The target is a DUF2960 domain-containing protein from Photobacterium damselae.

Target sequence: MAQFQFFYKPDTLRKEITYLDPANEDFAQLKEQLLDRGYVASPYQIHAETESDALIKFRLVHKEYK

Starting nanobody, numbered sequentially along the chain: QVQLQESGGGLVQAGGSLRLSCAAAGRTSSLESVGWFRQAPGKEREFVGTMLLDDDFTYYADSVKGRFIISRDNAKNTVYLQMNSLKPEDTAVYYCAASDTPKFPGLEWDYWGQGTQVTVSS

Computed backbone of the complex, before any changes:
Amino acid sequence: MAQFQFFYKPDTLRKEITYLDPANEDFAQLKEQLLDRGYVASPYQIHAETESDALIKFRLVHKEYK
Amino acid sequence: QVQLQESGGGLVQAGGSLRLSCAAAGRTSSLESVGWFRQAPGKEREFVGTMLLDDDFTYYADSVKGRFIISRDNAKNTVYLQMNSLKPEDTAVYYCAASDTPKFPGLEWDYWGQGTQVTVSS
């Protein structure tokens, strides 16, 4: 079971989503790259066995337009 | 739709250098990142490095930092992986990948090439 920190762009009608491993020792550096590009960190902590499962779980809790 | 094609693989002696190319075709204007991955026989595919296309920010796996350099040719829609100080453990099939979002270590990328073999002899 791994942890995923998701990031999204709040201003888009399309879901622009990416993620980082919060255990990555370079997490702060990589987070800054995403923040600089208009992404915001999701308040939801996602735990999943795979990246694909994490993405599915994130989309369920972070509902946006269909 | 984006198509990626790697080239430049081959046989090289330990300590040598090799440059791989990743040519992108199709609807490339939306791409935000290009990454390099590799897979050795019997091992899982592993992240090598990524370049964010808006400002050429690069990030590398610890195993290749200081030896591998990602660069691009804006005119030709091509991203390169310069591999220096090669070791036998760098032997793998190398893949390029691309995404419509900024991407870092992880395997969920939008587009993948077919791979090019790199073999480093001792």

All structures and outcomes described here are model predictions, and none was measured in an experiment.

The first step combined D54F+D55N+P105N. In the binder's CDR2, D54 and D55 both formed salt bridges with target R37, while P105 in CDR3 grazed target N24. Predicted binding was stronger, and the variant became the working design. F54 lay against target D36 and R37, N55 hydrogen-bonded to target Q33, and N105 remained peripheral. Binder E32 now paired with R37, so the arginine plausibly gained an aromatic neighbor while still having a countercharge.

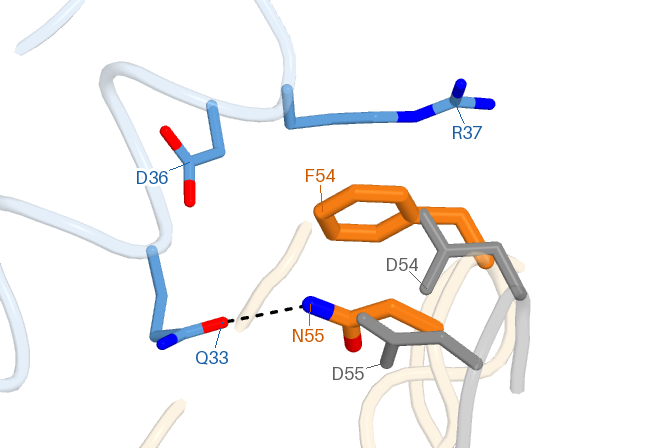
D54F and D55N near target Q33, D36 and R37, with old side chains gray, new ones orange and target residues blue. Dashes in these pictures mark polar contacts in a single prediction; the text goes by what most predictions agree on, which may be fewer bonds.

In N55S+G106E+E108I, the binder's N55 had bonded to target Q33, G106 had skimmed Y19 and E51, and E108 had bonded to E51 and S52 despite sharing the charge of E51. The ranking was essentially unchanged, and the working design stayed. S55 hardly reached Q33, E106 rested on Y19, and I108 kept the backbone bond to E51. Small gains and losses may have cancelled.

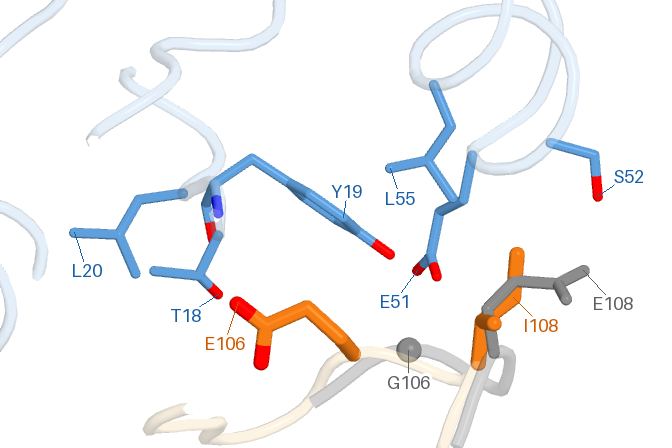
E108I and G106E beside target Y19, E51 and S52.

Next came L52R+Y59I+E108Q. Binder L52 had leaned on target Q33, Y59 had hydrogen-bonded to N24 and D26 while covering L30, and E108 had met E51 and S52. This variant ranked far lower and could not be placed reliably on the target. Isoleucine cannot make the tyrosine's side-chain hydrogen bonds, and an arginine near target R37 may have added repulsion.

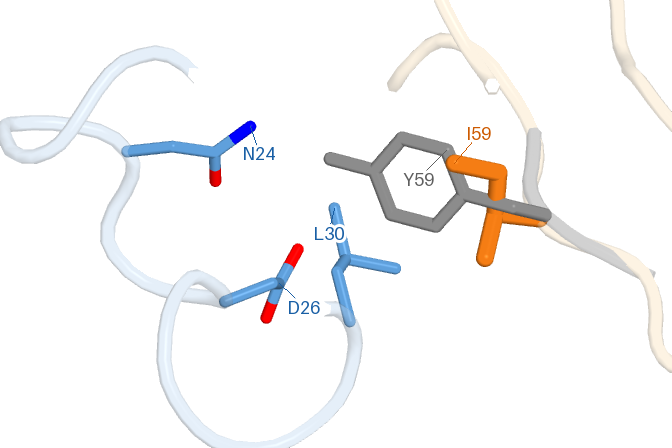
Y59I, overlaid on the earlier pose, with target N24, D26 and L30.

E32R+F54L+F104R altered the binder's E32 and F54, both partners of target R37, and F104, which nestled among L20, L30, Q33 and L34. Predicted binding was much weaker, with no dependable pose. Likely costs were a positive charge facing R37 and another in a leucine-rich patch that offered little to compensate it.

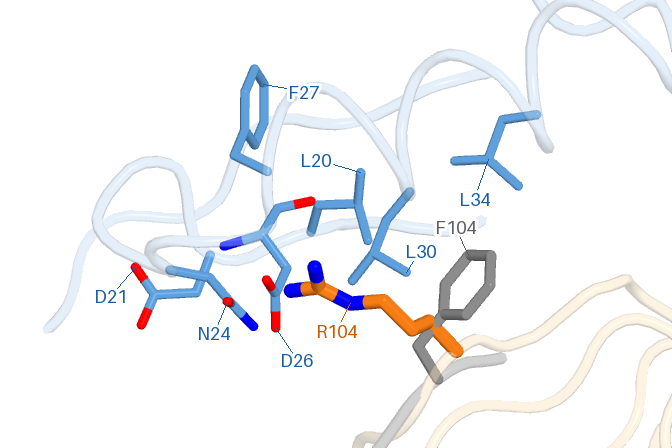
F104R, overlaid on the earlier pose, near target L20, L30 and L34.

The step F54S+N55S+P102V changed the binder's contacts with target D36, R37 and Q33, along with P102, which sat against L34 and Y39 and bonded through its backbone to T18. It ranked lower. Both serines hydrogen-bonded to R37, and V102 kept the proline's contacts while adding a backbone bond to Y39. The new bonds apparently did not repay the loss of the aromatic ring or of the proline's rigidity.

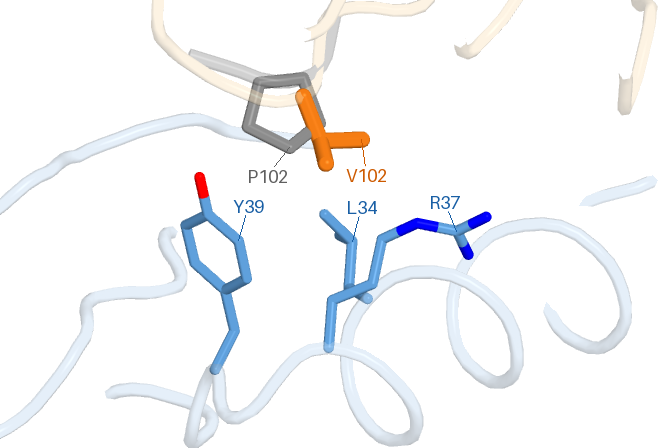
P102V among target L34, R37 and Y39.

With N55L+F57R+E108D, the binder residues replaced were N55, bonded to target Q33, F57, spread across Q29, L30 and Q33, and E108, beside E51 and S52. The ranking fell steeply, and the binding mode was unresolved. Putting a charge over the nonpolar L30 is one possible cause, though the other substitutions could also have contributed.

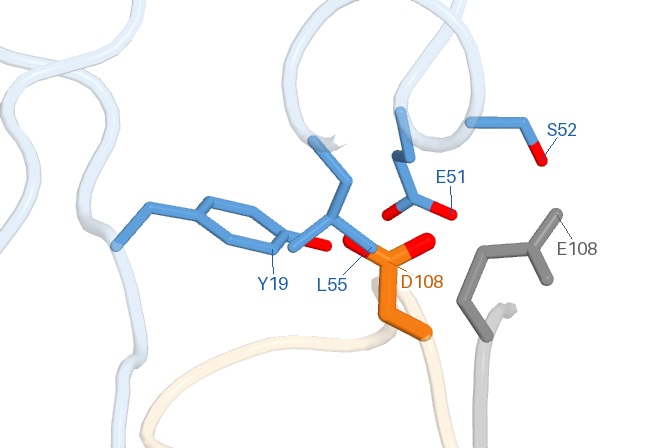
E108D, overlaid on the earlier pose, near target E51, S52 and L55.

E32D+Y59T+L107A shortened the binder's E32, paired with target R37, Y59, reaching N24, D26 and L30, and L107, bonded by its backbone to E51. Predicted binding weakened sharply. The salt bridge and backbone bond survived, but T59 touched only L30, and binder E108 no longer lay against E51. The missing tyrosine hydrogen bonds were the most visible explanation.

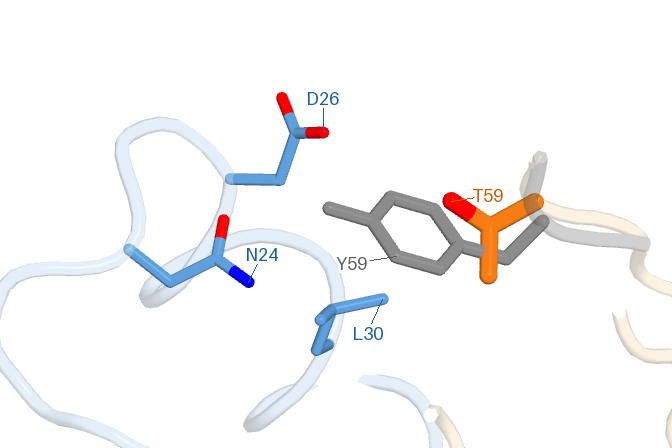
Y59T facing target N24, D26 and L30.

In P102R+N105D, binder P102 had adjoined target T18, L34 and Y39, whereas N105 had only brushed Y19, N24 and E51. The pair ranked far lower and gave no trustworthy complex. Arginine was probably too large and too charged for the proline's niche, and aspartate may have been unwelcome near E51.

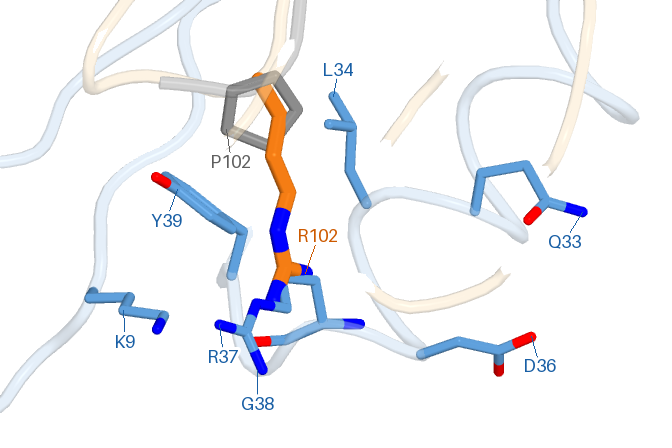
P102R, overlaid on the earlier pose, near target L34, R37 and Y39.

L52K+P102N+N105F followed, at binder positions that had touched target Q33, filled the niche by L34 and Y39, and lightly met Y19, respectively. Again predicted binding was much weaker and the pose uncertain. A lysine near R37 and a polar amide against L34 were both plausible liabilities.

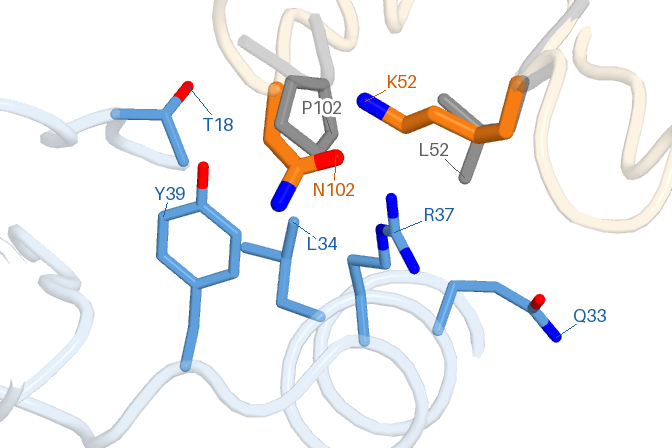
P102N and L52K, overlaid on the earlier pose, with target Q33, L34, R37 and Y39.

F57L+F104W+L107V exchanged hydrophobic residues for others. Binder F57 and F104 had both covered target L30 and Q33, and L107 had bonded to E51. The variant dropped far down the ranking, without a credible docking. This suggested that shape mattered as well as hydrophobicity, since leucine lacks a flat face and tryptophan may have overfilled the leucine patch.

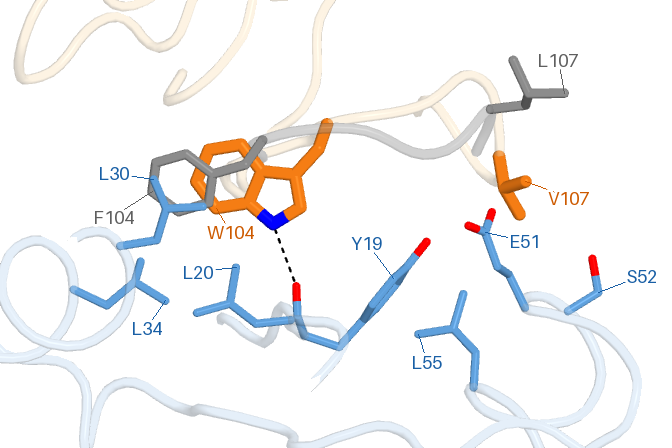
F104W and L107V near target L20, L30, L34 and E51.

For F54L+N55L+L107A, the binder's original contacts were F54 with target D36 and R37, N55 with Q33, and L107 with E51. Much weaker binding was predicted. Both new leucines bonded to R37 through their backbones, and A107 still bonded to E51. However, binder E32 lost its salt bridge and lay near the like-charged target E16, which may have outweighed the new bonds.

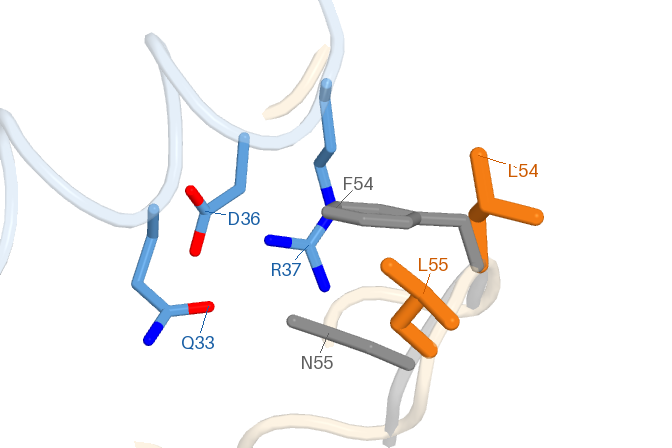
F54L and N55L beside target Q33, D36 and R37.

The next step, L52V+F57Y+E108D, involved binder residues resting on target Q33, on Q29, L30 and Q33, and on E51 and S52, respectively. It ranked much lower. The pose shifted, V52 lost steady contact, and D108 merely grazed target R59. Y57 bonded to target N24 and lay against D26, which binder Y59 no longer reached, as though the added hydroxyl competed for the same polar site.

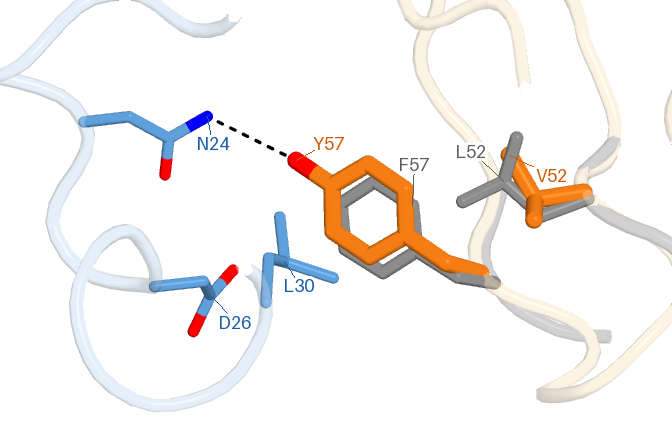
F57Y and L52V near target N24, D26 and L30, with the old binder overlaid on the new pose.

In F54I+K103R+L107V, binder F54 had covered target D36 and R37, K103 had skimmed T18 and Y19, and L107 had bonded to E51. Predicted binding came out far weaker. I54 still touched R37, R103 gained a hydrogen bond to T18, and V107 kept the backbone bond. These contacts do not explain so large a drop.

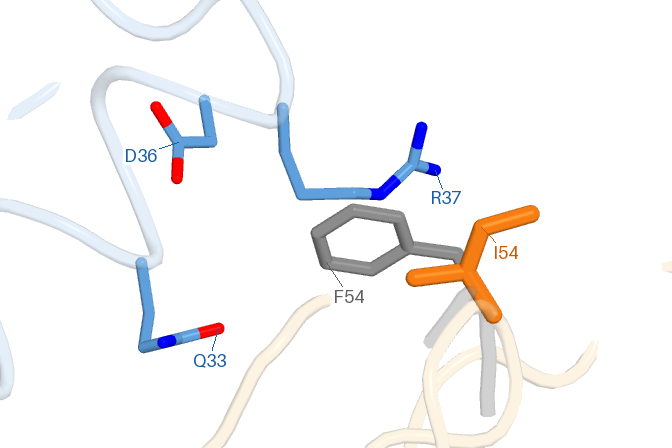
F54I next to target Q33, D36 and R37.

E32D+Y59F+P102D acted on the binder's salt bridge to target R37, its bonds to N24 and D26, and its contact with L34 and Y39. The result ranked far lower, and no pose could be trusted. Removing the tyrosine hydroxyl and pressing a carboxylate against L34 could each have been costly.

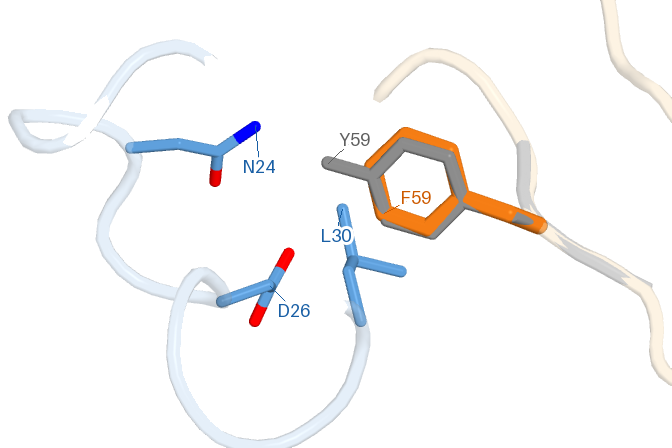
Y59F, overlaid on the earlier pose, with target N24, D26 and L30.

F54M+Y59R+P102L replaced the binder's rings beside target R37, D26 and L34, respectively. Predicted binding was greatly weakened, and the complex was poorly defined. Although arginine might pair with D26 and leucine might suit L34, these flexible chains seemingly could not reproduce the fit of the rings.

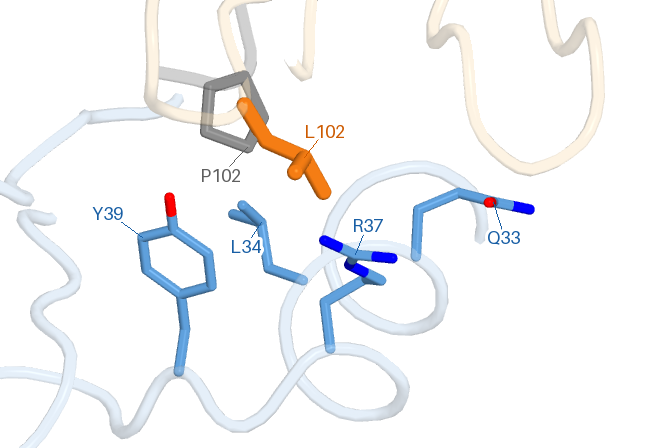
P102L near target L34, R37 and Y39.

Then came F54W+T101V+W109Y. Binder F54 had lain against target D36 and R37, T101 had touched E16, and W109 had made no lasting contact. The variant ranked higher and became the working design. W54 lay against R37, V101 reached both E16 and T18, and Y109 stayed out of contact. A broad indole suits an arginine, and valine may have fitted the target's strand more snugly, but their shares could not be separated.

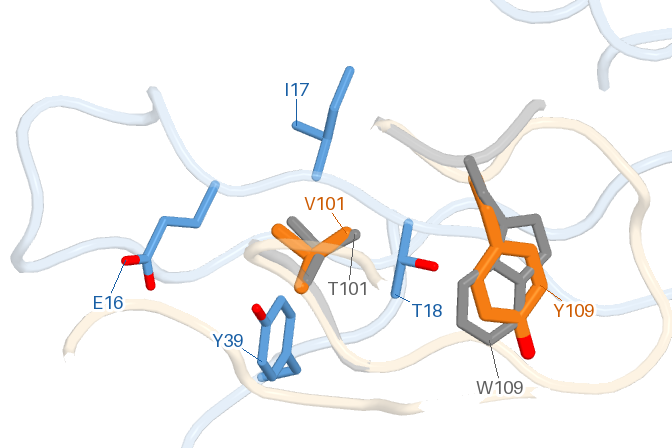
T101V and W109Y, shown with target E16, T18 and Y39.

K103L+G106N changed lightly engaged positions in the binder's CDR3, with K103 brushing target T18 and Y19, and G106 brushing Y19 and E51. Stronger binding was predicted, and both substitutions entered the working design. L103 remained marginal, but N106 rested on Y19 and hydrogen-bonded to its backbone. Binder L107 also settled against E51, and E108 no longer held its charge close to that residue. The amide plausibly helped fasten the loop to the strand.

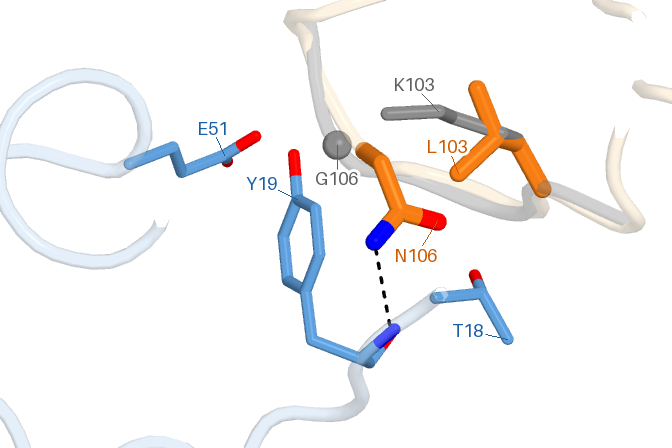
G106N and K103L beside target T18, Y19 and E51.

In E32W+N55F+Y59F, the binder's E32 had paired with target R37, N55 had bonded to Q33, and Y59 had bonded to N24 and D26. The ranking was far lower, with no reliable placement, and the working design was retained. Each substitution removed a polar group that had a partner, and extra aromatic surface presumably could not replace them.

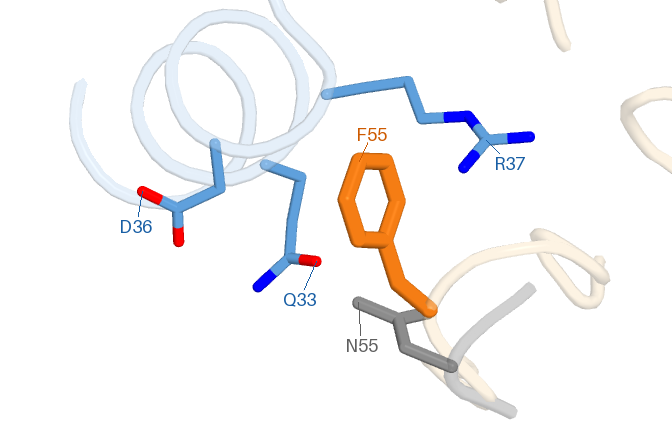
N55F, overlaid on the earlier pose, near target Q33, D36 and R37.

The best design overall carried D54W+D55N+T101V+K103L+P105N+G106N+W109Y. It ranked far higher than the start, and its interface was predicted with confidence.

Final sequence: QVQLQESGGGLVQAGGSLRLSCAAAGRTSSLESVGWFRQAPGKEREFVGTMLLWNDFTYYADSVKGRFIISRDNAKNTVYLQMNSLKPEDTAVYYCAASDVPLFNNLEYDYWGQGTQVTVSS

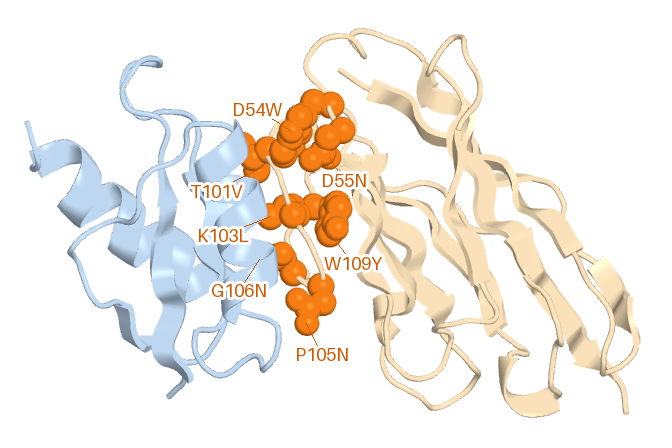
The final complex, with the target pale blue, the binder pale orange and side chains that differ from the start as orange spheres.

The predictions favored a binder that covered the target helix bearing L30, Q33, L34 and R37 while holding the strand at T18 and Y19. Binder F57, F104 and P102 supplied rings for the nonpolar surface, and Y59 added a hydroxyl for target N24 and D26. Around target R37 and Q33, the preferred arrangement was an aromatic residue at binder position 54, glutamate at 32, leucine at 52 and a small polar residue at 55. Binder V101 and N106 fitted along the strand, L107 met target E51, and position 108 accepted isoleucine as well as glutamate.

The predictions disfavored charges against the leucine patch, positive residues near target R37, nonaromatic replacements of the ring at binder position 54, bulky hydrophobes at 55, shortening L107 or E108, and replacing binder F57, Y59, P102 or F104. Since substitutions were always made together, these preferences are inferences from combinations.